# Side-chain replacements in a minibinder against a NifU N-terminal domain protein

The target was the NIF system FeS cluster assembly NifU N-terminal domain-containing protein, or possibly one domain of it.

Target sequence: MDPIYQEIILDLYRHPHNAGIVENPSADGEESNPFCGDNIRITLKIKDGVITEIAHSGQGCAISQAAVSLLTDAVKNKNIADVKNLTAADIITMLGIPISHTREACATLGLKILQRII

Starting binder, 64 residues: QSEEEIFKEILAILTEEFEKRFPERVKGMSGTAKKFAKKIAKVIKKRLKRIARRFLKRLKKALQ

All structures and outcomes here were computed rather than measured, and real binding may differ.

The binder lay against a mostly helical site, chiefly through its second helix. Binder Phe36 sat among target Ala74, Val75, Lys78, Asp82, Val83 and Leu86, while binder Ile40 met target Leu70, Ala74 and Met94. Farther along, binder Arg47 and Arg50 formed salt bridges with target Asp11, and binder Arg54 and Arg58 with target Glu7. The first helix reached target Ile4, Tyr5, Thr93 and Gly96. Each round was compared with the incumbent, the best design up to that point.

## Round 1

Binder Phe36 to Met and Arg47 to Tyr were together predicted to weaken binding greatly. The variant could not be placed reliably, leaving its contacts unknown. It had given up both the ring in the target's hydrophobic patch and the charge facing target Asp11, and either loss could have mattered.

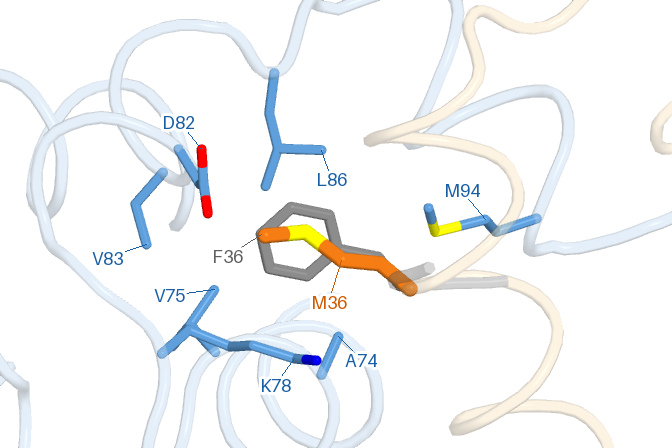
Phe36 to Met near target Ala74, Val75, Val83 and Leu86, with the old side chain gray, the new one orange and target residues blue. The close-ups each come from a single predicted structure, whose polar contacts are dashed; some don't hold up in repeat predictions, and the text doesn't count them.

## Round 2

Phe36 to Ile and Ile40 to Pro, both in the binder's second helix, came out far behind in the prediction. No dependable binding arrangement emerged. Proline lacks a backbone amide hydrogen and may have disrupted the helix where it met target Leu70 and Met94, though its effect was not separated from the loss of the ring.

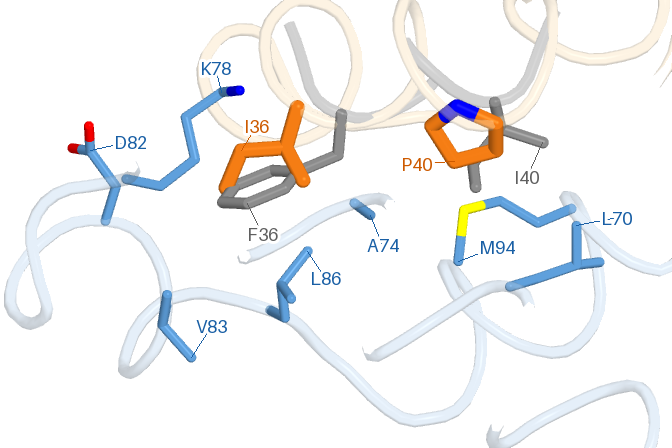
Phe36 to Ile and Ile40 to Pro beside target Leu70, Ala74, Leu86 and Met94.

## Round 3

Binder Arg25 to Asn and Val43 to Ile were predicted to improve binding, and this design became the incumbent. In the first helix, Arg25 had rested against target Thr93 and Gly96, hydrogen bonding to the latter's backbone; Asn25 bonded to target Tyr5 instead. In the second helix, the larger Ile43 kept the contact with target Asp73 and also reached hydrophobic Leu70. Binder Phe18 gained contact with target Ile8. Either replacement could have supplied the benefit.

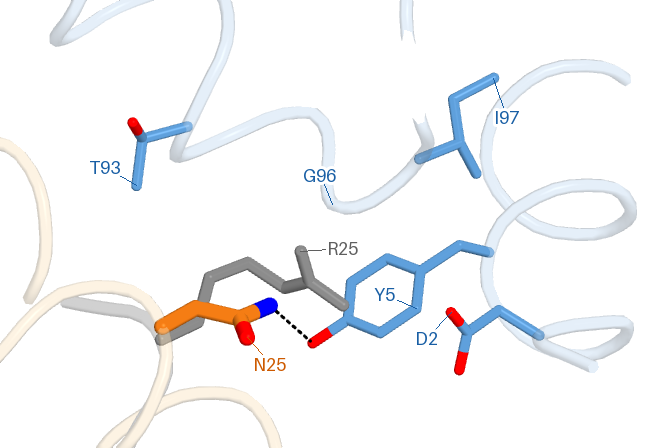
Arg25 to Asn with target Tyr5, Thr93 and Gly96.

## Round 4

Binder Ile43 to Val and Arg50 to Gln left predicted binding about unchanged, so the incumbent stayed. Val43 no longer reached target Leu70, and Gln50 only grazed target Asp11, losing the salt bridge and the contact with target His15. This suggested that neither Ile43 nor Arg50 was essential.

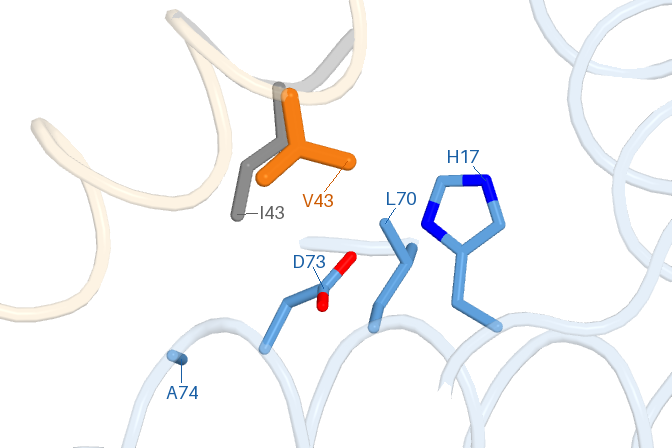
Ile43 to Val near target Leu70, Asp73 and Ala74.

## Round 5

The prediction for Thr32 to Ser and Ile40 to Met, early in the binder's second helix, was weaker binding. Ser32 retained little of threonine's contact with target Asp82. Met40 kept isoleucine's partners and added target Leu71, while binder Phe22 lost target Met94. Methionine's longer reach thus brought no net gain in this pairing.

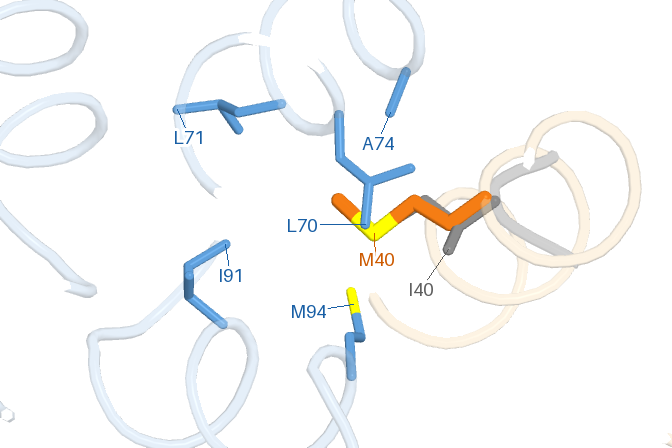
Ile40 to Met among target Leu70, Leu71, Ala74 and Met94.

## Round 6

Ile13 to Lys in the binder's first helix and Leu48 to Phe in its second were predicted to be very harmful. Position 13 had no consistent target contact before or after. Phe48 pressed against target Ile4 and Ile8, where leucine had only brushed Ile4, but binder Leu14, Phe22 and Arg50 lost contacts with target Ile4, Met94 and His15, respectively. The bulky ring or the new charge may have disturbed how the helices sat.

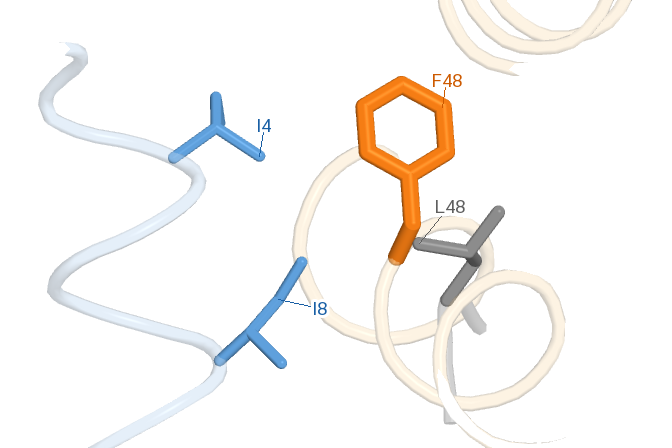
Leu48 to Phe beside target Ile4 and Ile8.

## Round 7

With Ala33 to Tyr and Lys39 to Trp in its second helix, the binder fell far behind in the prediction. Its position on the target became uncertain. Lys39 had hydrogen bonded to the backbone of target Asp73 and Lys76, and Ala33 had lain close to target Leu86, Asp90 and Met94. There may have been too little room for large rings.

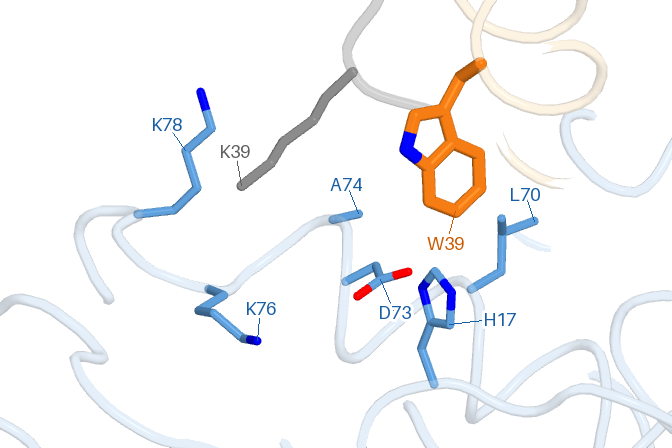
Lys39 to Trp, overlaid on the earlier design's pose, near target Asp73, Ala74 and Lys76.

## Round 8

Binder Asn25 to His, Met29 to Asn, Lys39 to Met and Arg47 to Tyr were predicted to impair binding severely. No reliable complex was obtained. The original side chains had hydrogen bonded to target Tyr5, Asp73 and Asp11, among others, and Met29 in the connecting loop had covered target Met94. The damage could not be assigned to one replacement.

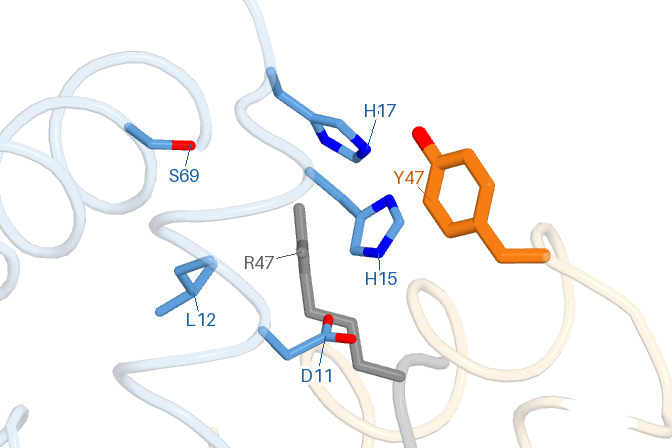
Arg47 to Tyr, overlaid on the earlier design's pose, with target Asp11, His15 and His17.

## Round 9

Binder Phe36 to Tyr and Arg47 to Asn came out behind in the prediction. Tyr36 stayed in the hydrophobic patch but lost target Asp82 and Val83. Asn47 hydrogen bonded to target Asp11 and His17, without arginine's salt bridge or its contact with target Leu12. A new hydrogen bond from binder Ser30 to target Asp90 apparently did not compensate.

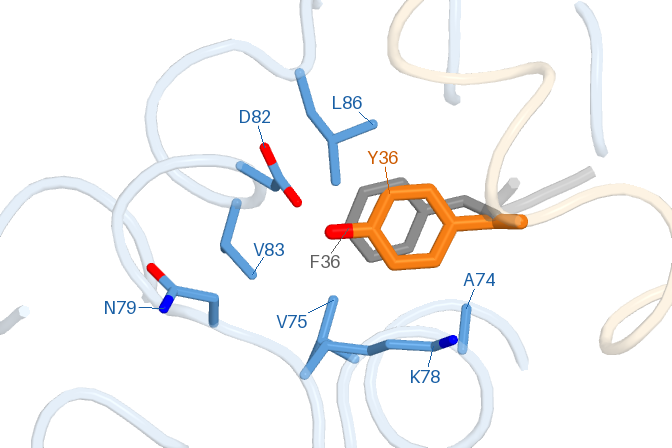
Phe36 to Tyr among target Val75, Lys78, Asp82, Val83 and Leu86.

## Round 10

Binder Phe22 to Met, Met29 to Lys, Thr32 to Met and Arg47 to Lys were predicted to weaken binding sharply. The new contacts could not be established. Phe22 and Met29 had both touched target Met94, a poor partner for a charged group. Lys47 kept the charge but perhaps could not reproduce arginine's spread of hydrogen bonds.

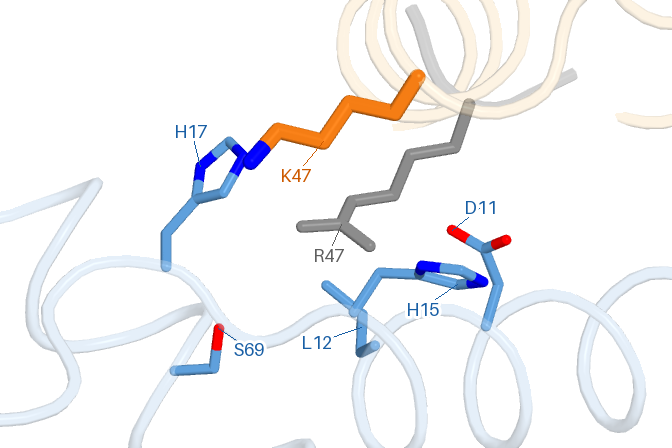
Arg47 to Lys, overlaid on the earlier design's pose, near target Asp11, His15 and His17.

## Round 11

Together, binder Phe22 to Leu, Ala37 to Val, Ile43 to Phe and Arg54 to Ala were predicted to be strongly harmful. Phe43 added contacts with target Leu12 and His17, but binder Ile40 lost target Leu70. Leu22 and Val37 did not engage target Met94, and Ala54 gave up the salt bridge to target Glu7. The scattered losses seemed to outweigh any local gain.

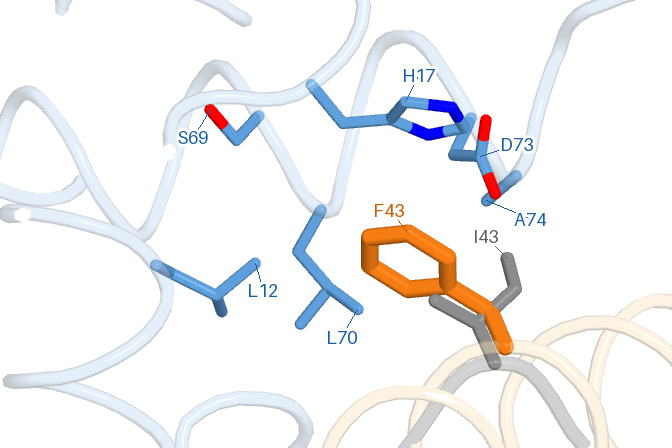
Ile43 to Phe with target Leu12, His17, Leu70 and Asp73.

## Round 12

Binder Arg47 to Ala and Arg50 to Glu were predicted to impair binding greatly. Both new side chains merely skimmed target Asp11. Their salt bridges and Arg47's hydrogen bonds were gone, as was the bridge from binder Arg54 to target Glu7. Since losing Arg50 had been tolerated in round 4, the likelier causes were removing Arg47 or placing a negative charge beside target Asp11.

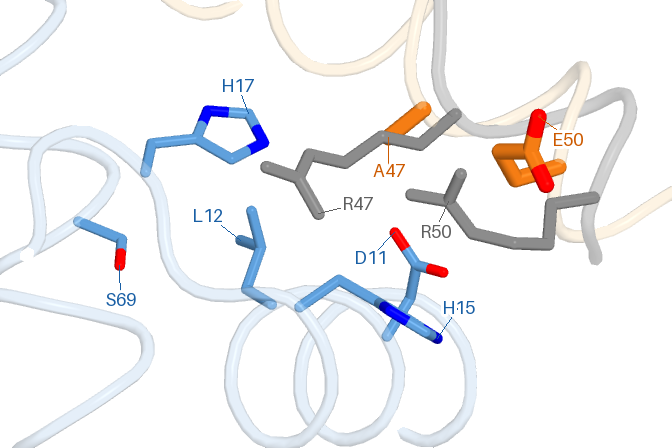
Arg47 to Ala and Arg50 to Glu near target Asp11, Leu12, His15 and His17.

## Round 13

Binding was predicted to weaken with binder Phe18 to Tyr and Phe36 to His. Tyr18, in the first helix, preserved contact with target Tyr5 and Ile8. His36 gained a hydrogen bond to the backbone of target Ala74 but, like Tyr36, lost target Asp82 and Val83. This patch appeared to prefer a nonpolar ring, although Tyr18 could also have contributed.

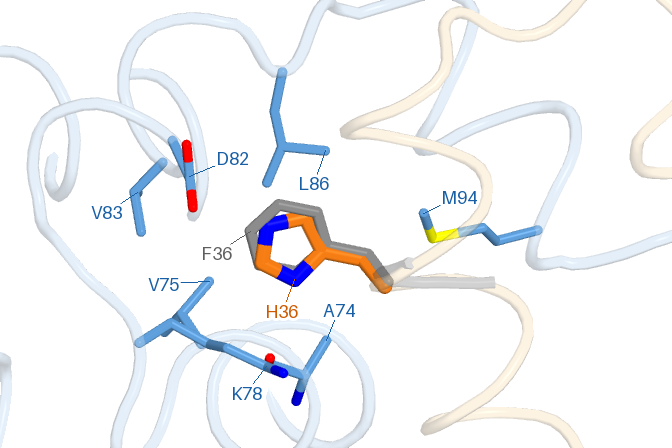
Phe36 to His among target Ala74, Val75, Asp82, Val83 and Leu86.

## Round 14

Binder Val26 to Phe and Leu48 to Phe came out well behind in the prediction, with no trustworthy placement on the target. Val26, in the first helix, had only lightly touched target Thr93 and Met94, as Leu48 had target Ile4. As in round 6, slight contact may not have meant spare room for a ring.

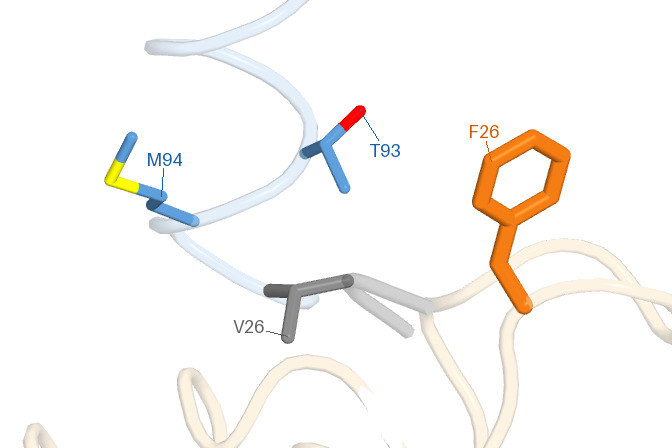
Val26 to Phe, overlaid on the earlier design's pose, beside target Thr93 and Met94.

## Round 15

Binder Pro23 to Lys, Lys39 to Arg, Ile40 to Met and Phe55 to Met were predicted to strengthen binding greatly, and all were carried into the new incumbent. Arg39 kept the hydrogen bonds to the backbone of target Asp73 and Lys76 and added Ala74, despite lying near the target's positive Lys78. Its branched guanidinium group plausibly suited these carbonyls. Met40 retained target Leu70, Ala74 and Met94, whereas Met55 lost phenylalanine's contact with target Glu7.

Position 23 stayed clear of the target, but removing proline may have steadied the first helix. There, binder Arg21 gained contact with target Ile4, and Asn25 bonded to the backbone of target Thr93, while the binder's loop residue Met29 left target Asp90 and Met94. No replacement could be credited alone, and Met40 had also appeared in the predicted loss of round 5.

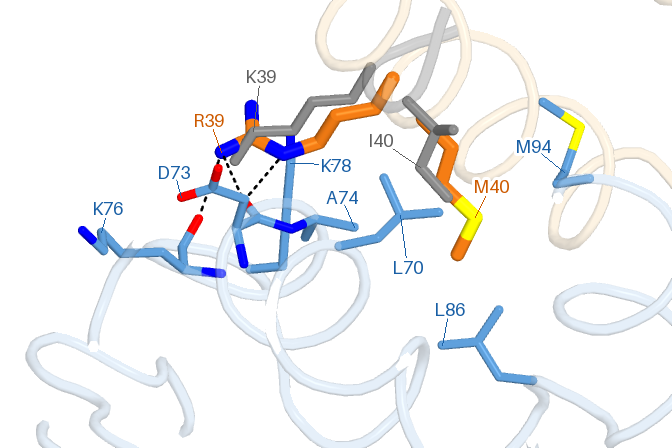
Lys39 to Arg and Ile40 to Met with target Leu70, Asp73, Ala74, Lys76, Lys78 and Met94.

## Round 16

Binder Phe22 to Leu and Asn25 to Leu were predicted to be very harmful, and the incumbent stood. Leu22 scarcely reached target Met94, which the ring had contacted. Leu25 lay against target Thr93 and Met94 but could not make asparagine's hydrogen bonds to target Tyr5 and Thr93. Binder Arg21 also lost target Ile4. The added nonpolar contact seemed a poor exchange.

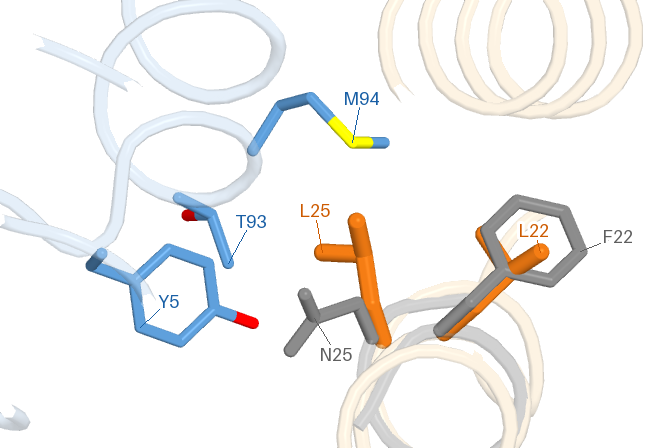
Asn25 to Leu and Phe22 to Leu near target Tyr5, Thr93 and Met94.

## The resulting design and what the predictions favored

The best design came from round 15 and was predicted to bind far better than the start. It carried Pro23 to Lys, Arg25 to Asn, Lys39 to Arg, Ile40 to Met, Val43 to Ile and Phe55 to Met.

Final binder: QSEEEIFKEILAILTEEFEKRFKENVKGMSGTAKKFAKRMAKIIKKRLKRIARRMLKRLKKALQ

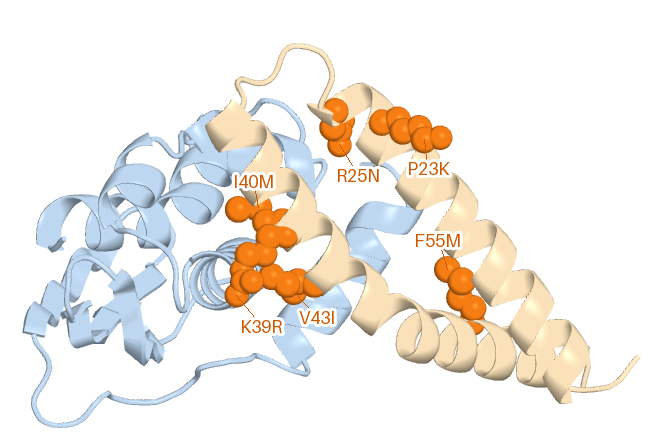
The whole final complex, with the target pale blue, the binder pale orange and side chains that differ from the start as orange spheres.

Because replacements always came in groups, the preferences at single positions remained inferences. The predictions favored a nonpolar face on the binder's second helix: phenylalanine at 36 against target Val75, Val83 and Leu86, methionine or isoleucine at 40 against target Leu70 and Met94, and isoleucine or valine at 43. Binder Ile44 and Ile51, never varied, covered target Ile8.

Around that face, the favored designs used arginine at binder position 47 for target Asp11, His15 and His17, and arginine or lysine at 39 for the target backbone around Asp73 and Lys76. Binder Arg54 and Arg58 paired with target Glu7, while position 50 tolerated glutamine. On the first helix, the predictions favored Phe22 against target Met94 and a hydrogen-bonding Asn25 between target Tyr5 and Thr93, with binder Arg21 bridging to target Asp2.

Every combination that replaced binder Phe22, Phe36 or Arg47 was predicted to weaken binding. The predictions also disfavored designs with proline at binder position 40, an acidic residue facing target Asp11, or new bulky rings at binder positions 26, 33, 39, 43 or 48, even where a ring gained contacts of its own.